# Designing a minibinder against a Caulobacter response regulator

The target is a response regulator from an unclassified Caulobacter, possibly one domain of it.

Target sequence: MVRPRTVSESTFRILVVEDETLVALLLEELLSTLGCEVVGPVPTLDEGLEHAIGDGFDAALLDVNLGGQRSHPIAELLAARGKPFAYATGYGSYGVRDEDLDRPLLLKPFTRKELAKVVDELKALCAGA

Starting minibinder: SPIERWRVYIALAQRGGDRAIRQLVEFHDSFMPLSRDELRELAEEYRGDPRISDALREILRRQ

Computed backbone of the complex, before any changes:
């Protein structure tokens, strides 16, 4: 039910899958200032898959590469479950699955304003679902 | 404090190697702000690690 929620229910929960610890810390800090709850961050494909199966998040932000591996298996799972997500990448759309080319994209390096825009896009996708 | 927070960022960069240190520079505008004087003080504090001190001086040049 999307009727009015308590203050705690207005918190948007984002699963963050990012293997670079410094970037993960930055994302946690910036998303917190944007009023989001960060699930994770988790650094590996396996941990990302473990979280992506559950219902503890509203949307996800996925690094395209996780320690030399593509995050595609996580993206495939999220898509199959109808969970909105964005990619984070230093290479534009390079490495993004063809079926994900219209998803929100966060280019590295990013600012707080750029991250806020992606969060707004993810929130809109959740509301439309 | 901003200085204490930056010591955390730097410690993570030191553990993450050259890539993490480049990220410290690349993302400098997104971290907690420091004054130019605070950045100079940090660069001097870390003079024993040229990768870090050089990165902090590069951030200064970009400001």
């Amino acid at each position: 039910m999307v009727r009015p929620r308590t203050v705690s229910e207005s918190t948007f929960r984002i699963l963050v899958v990012e293997d670079e610890t410094l970037v993960a810390l930055l994302l946690e800090e910036l998303l917190s200032t944007l009023g989001c709850e960060v699930v994770g961050p988790v650094p590996t494909l396996d941990e990302g898959l473990e979280h992506a199966i559950g219902d503890g998040f509203d949307a996800a932000l996925l690094d395209v590469n996780l320690g030399g591996q593509r995050s595609h298996p996580i993206a495939e799972l999220l898509a199959a479950r109808g969970k909105p997500f964005a990619y984070a990448t230093g290479y534009g759309s390079y490495g993004v699955r063809d079926e994900d080319l219209d998803r929100p994209l966060l280019l590295k390096p990013f600012t707080r304003k750029e991250l806020a825009k992606v969060v707004d896009e993810l929130k809109a996708l959740c509301a439309g679902a | 404090s901003p200085i204490e927070r930056w010591r955390v960022y730097i410690a993570l960069a030191q553990r993450g190697g050259d890539r993490a240190i480049r990220q410290l520079v690349e993302f400098h505008d997104s971290f907690m702000p420091l004054s130019r004087d605070e950045l100079r003080e940090l660069a001097e504090e870390y003079r024993g690690d040229p990768r870090i001190s050089d990165a902090l001086r590069e951030i200064l040049r970009r400001q």

Every structure here, and every gain, loss or lack of change in binding, is a computational estimate rather than a measurement.

## Polar contacts and the hydrophobic patch

Round 1 pairs Y9F with R19E and is predicted to diminish binding sharply. Binder Tyr9 lies against target Leu22 and Leu25 and hydrogen-bonds to Glu29, which phenylalanine cannot do. Binder Arg19 forms a salt bridge with target Glu20, where a glutamate would face like charge. Either swap could be responsible.

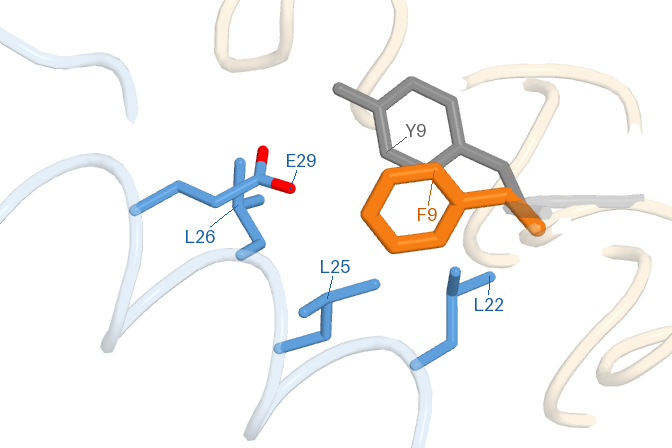
Y9F modelled on the earlier pose near Leu22, Leu25 and Glu29, with the old side chain gray, the new one orange and target residues blue. Here and below, any dashes link polar atoms that lie close in one sampled model; a bond that most other predictions lack is treated as absent in the text.

Round 2, Q23G with L24M, ranks far worse. Binder Gln23 touches target Glu20 and Val23, while binder Leu24 rests on target Leu22. Glycine removes a side chain and may loosen helix 2, and methionine is more flexible than leucine. The starting sequence remains the working design.

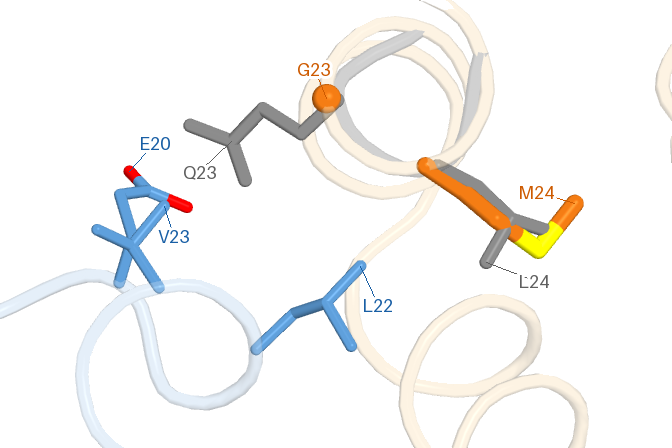
Q23G and L24M overlaid near target Glu20, Leu22 and Val23.

In round 3, L12R and F31Y together are predicted to boost binding, and both enter the working design. Binder Arg12 keeps leucine's contacts with target Thr21, Leu22 and Leu25, presumably through its long aliphatic stem. Where binder Phe31 met target Leu22 and Leu26, Tyr31 reaches Val23, Leu26 and the loop residues Pro109 and Phe110.

The pose also shifts. Binder Tyr9 gains target Leu26, Phe27 gains Leu22 and Ser30 gains Pro109, while the bridge from binder Arg19 to target Glu20 is lost. Broader nonpolar packing may explain the gain, but neither swap can be credited alone.

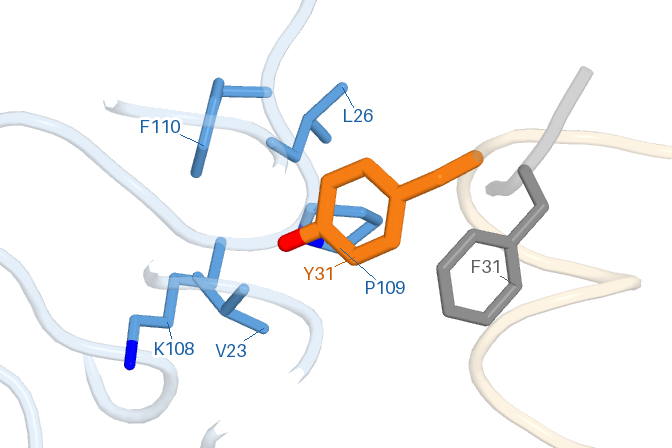
F31Y, with the old binder laid onto the new pose, beside target Val23, Leu26, Pro109 and Phe110.

## Binder helix 2 and its neighbours

Round 4 tries L24H and F27K, a pair predicted to be strongly deleterious. Binder Leu24 covers target Leu22, and binder Phe27 sits on target Leu22, Val23 and Leu26. Burying polar or charged groups against these hydrocarbon side chains is probably costly.

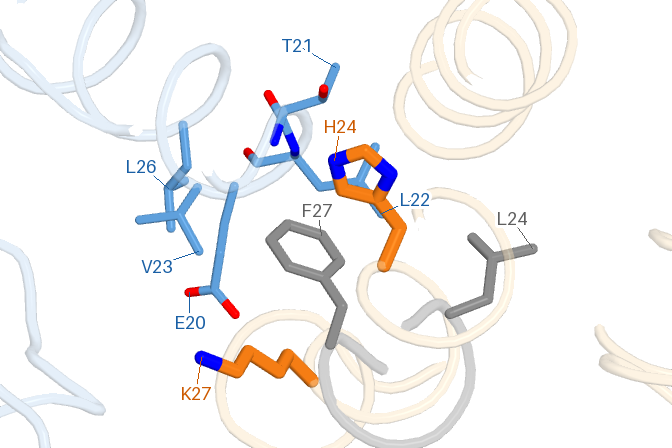
F27K and L24H overlaid near target Leu22, Val23 and Leu26.

With L24E and F27H, round 5 ranks much worse. Histidine keeps a ring at binder position 27, but a smaller, more polar one, and glutamate brings charge toward target Leu22. No reliable complex emerges, again suggesting that this patch prefers nonpolar partners.

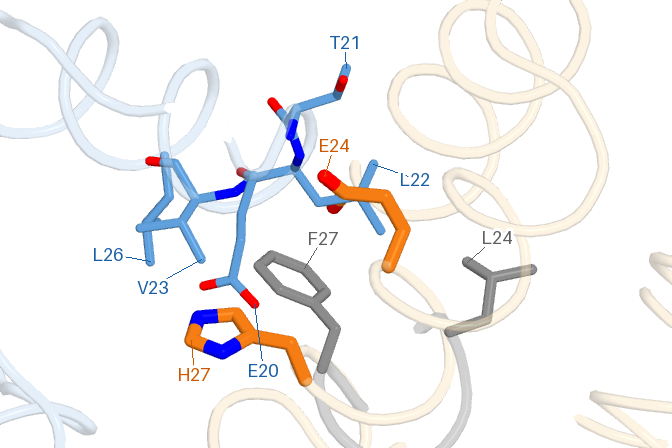
F27H and L24E overlaid near target Leu22, Val23 and Leu26.

R12Y and F27Y, in round 6, are predicted to diminish binding greatly. A rigid ring replaces binder Arg12 along target Thr21, Leu22 and Leu25, and position 27 gains a hydroxyl that may find no partner on the hydrophobic patch. Their effects cannot be separated.

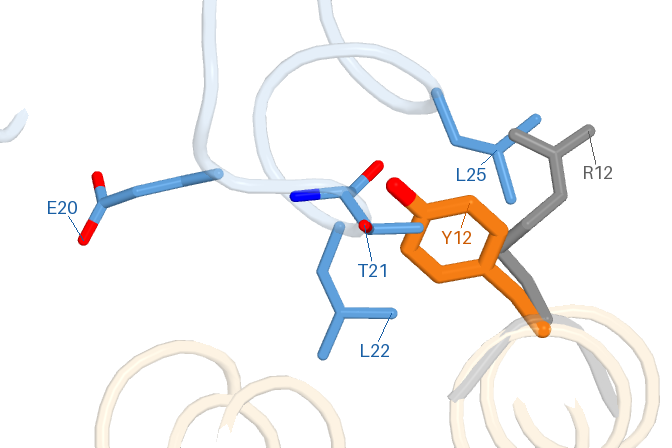
R12Y overlaid near target Thr21, Leu22 and Leu25.

Round 7 combines L24M with Y31L and ranks far worse. Both new side chains are hydrophobic, so shape may matter too. Leucine probably cannot span target Val23, Leu26, Pro109 and Phe110 as binder Tyr31 does, and methionine may fit target Leu22 less snugly.

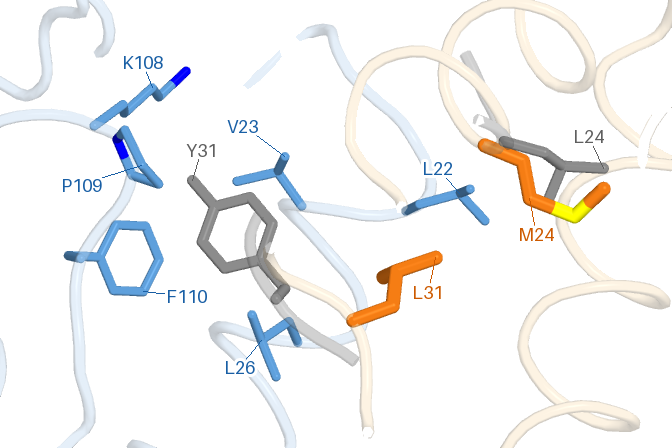
Y31L and L24M overlaid near target Leu22, Leu26, Pro109 and Phe110.

Round 8 introduces Y9K and F27K, and predicted binding falls steeply. Lysine at binder position 9 could in principle pair with target Glu29, but the two swaps remove the rings that cover target Leu22, Val23, Leu25 and Leu26.

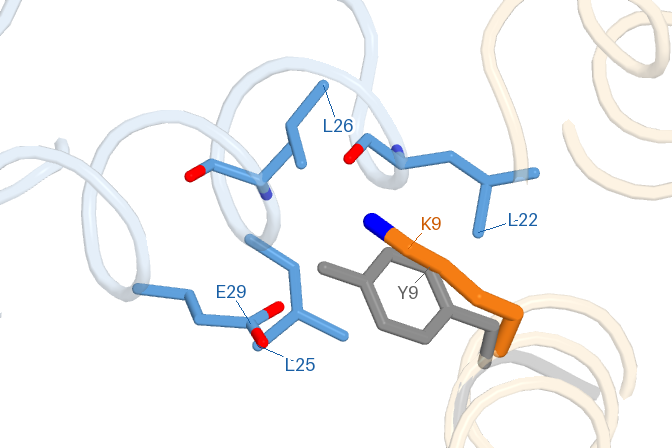
Y9K overlaid near target Leu22, Leu25, Leu26 and Glu29.

In round 9, R5K with F27I is predicted to be highly deleterious. Lysine keeps the charge of binder Arg5 but has less reach for the salt bridge to target Glu29. Isoleucine is nonpolar, yet lacks the broad face that binder Phe27 presents to the patch.

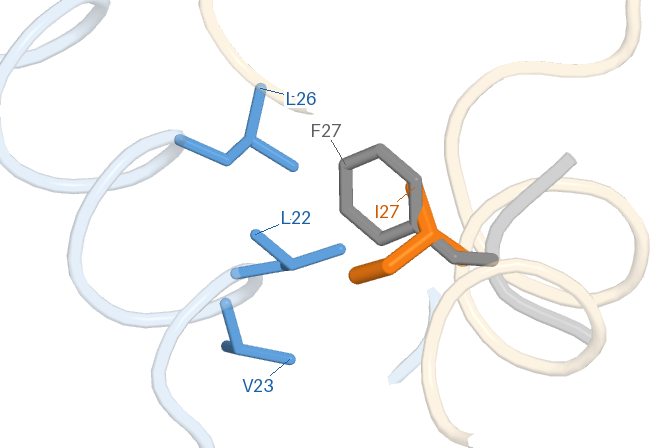
F27I beside target Leu22, Val23 and Leu26.

## Outside the contact surface

Round 10 makes A11E and E26T, which are predicted to be beneficial and join the working design. Neither binder position touches the target steadily, before or after, and binder Tyr9 loses its contact with target Leu22. The contacts do not explain this gain.

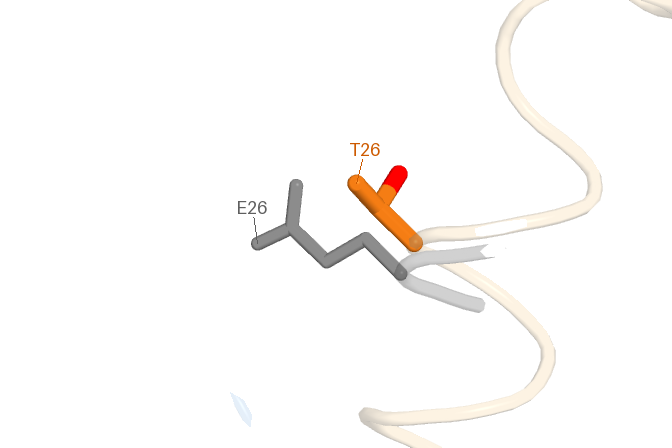
E26T, with no target residue near enough to be drawn.

## Binder helix 1 and position 31

Round 11, R5H plus R12M, ranks much worse. In the working design, binder Arg5 pairs with target Glu29, and Arg12 now bridges to target Glu28 while lying along Thr21 and Leu25. Methionine and a mostly uncharged histidine would give up both ion pairs.

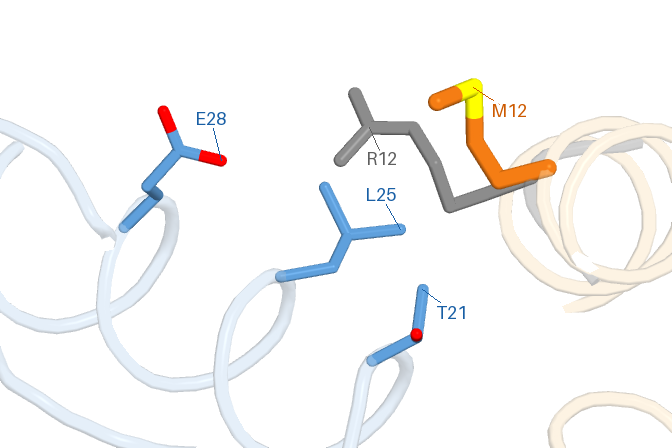
R12M overlaid near target Thr21, Leu25 and Glu28.

The swaps of round 12, R5Y and Y31M, are predicted to diminish binding severely. Tyrosine has no positive charge for target Glu29, and methionine offers no ring to target Pro109 and Phe110. Either loss might account for the uncertain placement of this variant.

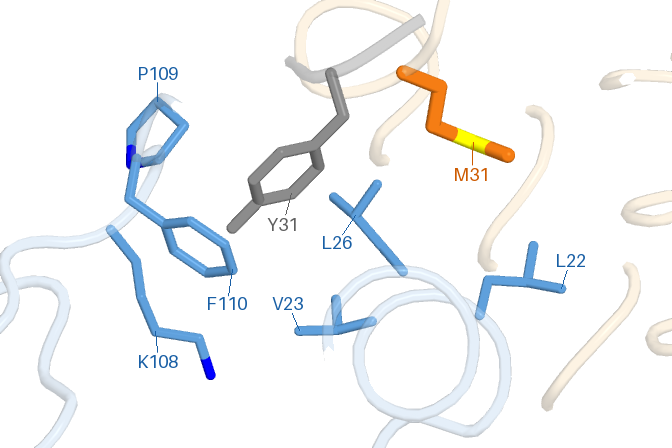
Y31M overlaid near target Val23, Leu26, Pro109 and Phe110.

For round 13, Y9N and R12L rank far worse. Binder Tyr9 contacts target Leu25 and Leu26 and hydrogen-bonds to both Glu29 and the Leu26 backbone, a span asparagine is probably too short to match. Leucine forfeits the bridge to target Glu28, although the starting design accommodated it at position 12.

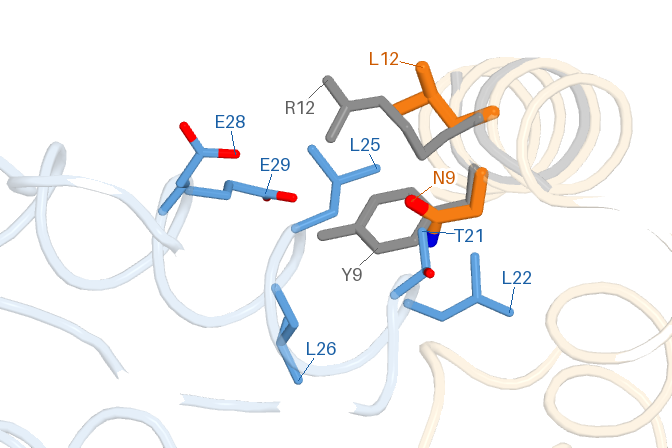
R12L and Y9N overlaid near target Leu25, Leu26, Glu28 and Glu29.

Y9F with Y31D, in round 14, is predicted to be strongly deleterious. Phenylalanine retains the ring of binder Tyr9 without its hydrogen-bonding hydroxyl. Aspartate puts a short, charged group where binder Tyr31 met nonpolar target residues, so the hydroxyl's importance remains unresolved.

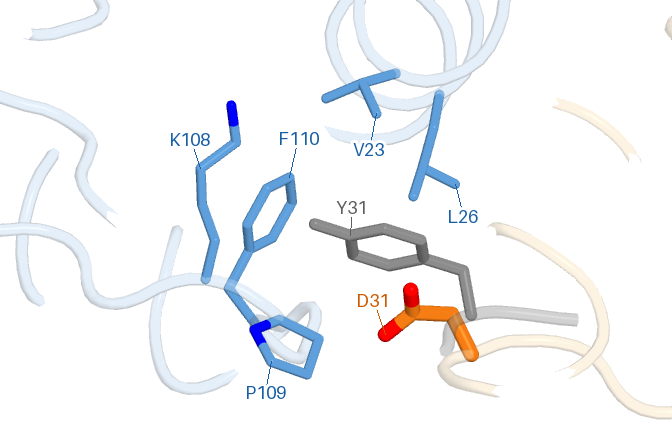
Y31D overlaid near target Val23, Leu26, Pro109 and Phe110.

## Around target Val23 and Leu25

Round 15 tests Q23L and F27V, and ranks much worse. Binder Gln23 now only grazes target Glu20 and Thr21. That makes the loss of binder Phe27 the likelier cause, since a small valine would leave much of target Leu22, Val23 and Leu26 uncovered.

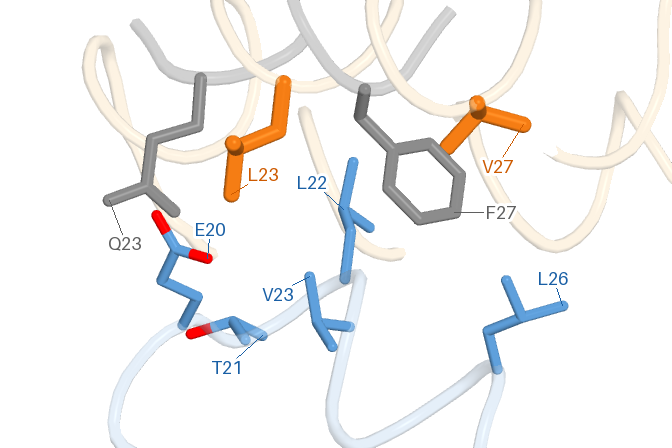
F27V and Q23L near target Glu20, Thr21, Leu22, Val23 and Leu26.

In round 16, Q23A and F27L are predicted to diminish binding markedly. Both residues suit a helix, and binder position 23 has little contact to lose. The result suggests that even leucine cannot replace the flat ring of binder Phe27, though that swap is not isolated.

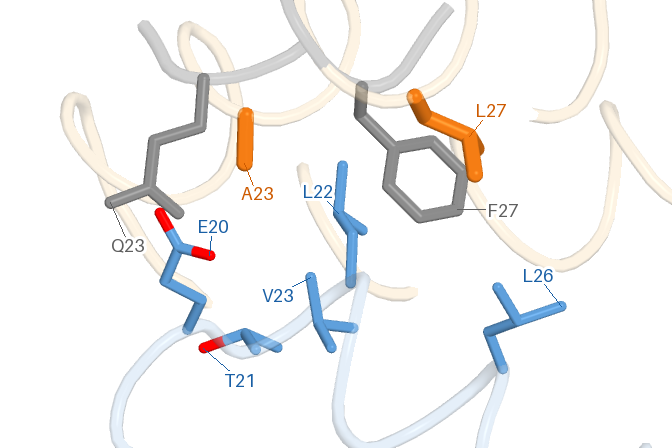
F27L and Q23A overlaid near target Glu20, Leu22, Val23 and Leu26.

Round 17 brings Y9S and R12I, which rank far worse. Serine has a hydroxyl but lacks the reach of binder Tyr9, and isoleucine cannot form a salt bridge with target Glu28. Shortening both side chains may also expose target Leu25.

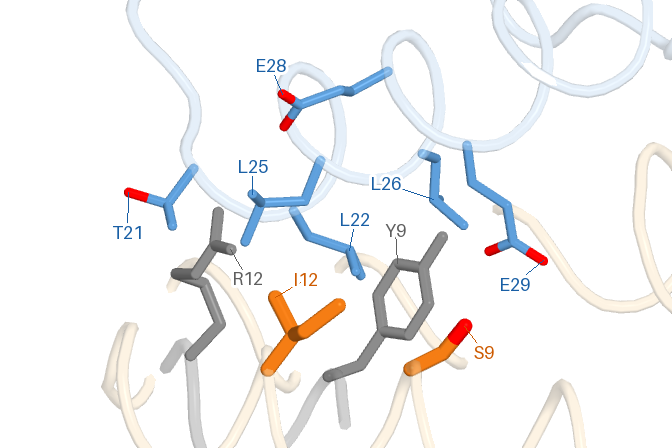
R12I and Y9S near target Thr21, Leu25, Glu28 and Glu29.

R5T and V8F, in round 18, are predicted to be very deleterious. Threonine cannot maintain the ion pair with target Glu29. Binder Val8 only brushes target Leu25, and a bulky ring there may crowd the interface rather than extend it.

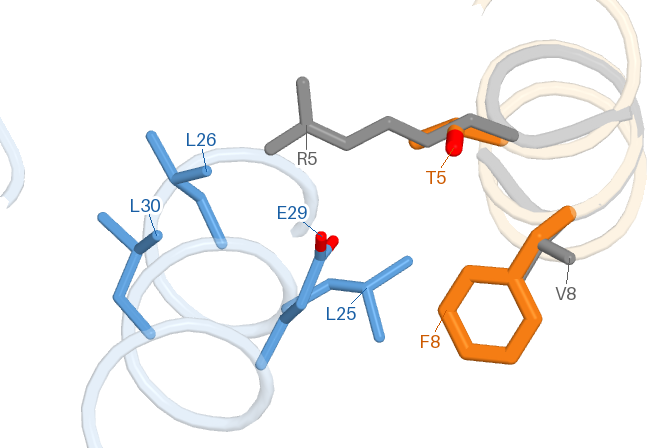
R5T and V8F overlaid near target Leu25, Leu26, Glu29 and Leu30.

## What the target asks of a binder

The best design is that of round 10, carrying A11E, L12R, E26T and F31Y. It ranks far better than the start, and its interface is modelled with confidence.

Final sequence: SPIERWRVYIERAQRGGDRAIRQLVTFHDSYMPLSRDELRELAEEYRGDPRISDALREILRRQ

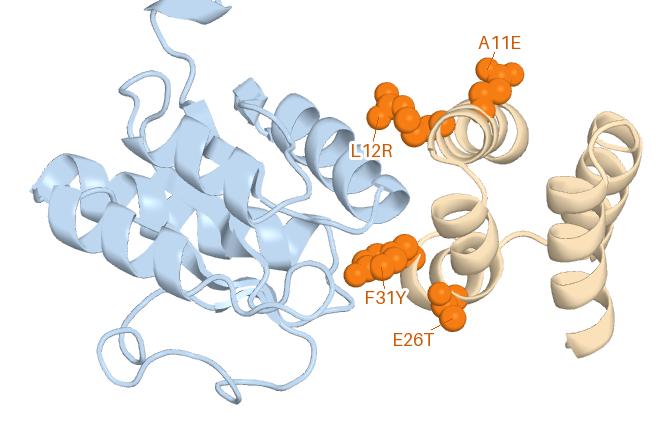
The final complex, with the target pale blue, the binder pale orange and side chains that differ from the start as orange spheres.

The predictions favor a nonpolar, aromatic centre. Binder Phe27 covers target Leu22, Val23 and Leu26, with Leu24 adding to the contact on Leu22. Binder Tyr31 extends this packing to target Pro109 and Phe110, helped by a small Ser30 against Pro109. At binder position 9, tyrosine supplies both a ring for target Leu25 and Leu26 and a hydroxyl for hydrogen bonding.

Around that centre, the predictions favor long, positive side chains: binder Arg5 for target Glu29, Arg12 for Glu28 and Arg19 for Asp19. They disfavor charge on the hydrophobic patch, loss of the rings at positions 9, 27 and 31, and removal of those arginines. Every variant that replaced Phe27 ranked far worse, but swaps always came in pairs, so each preference for a single position remains an inference.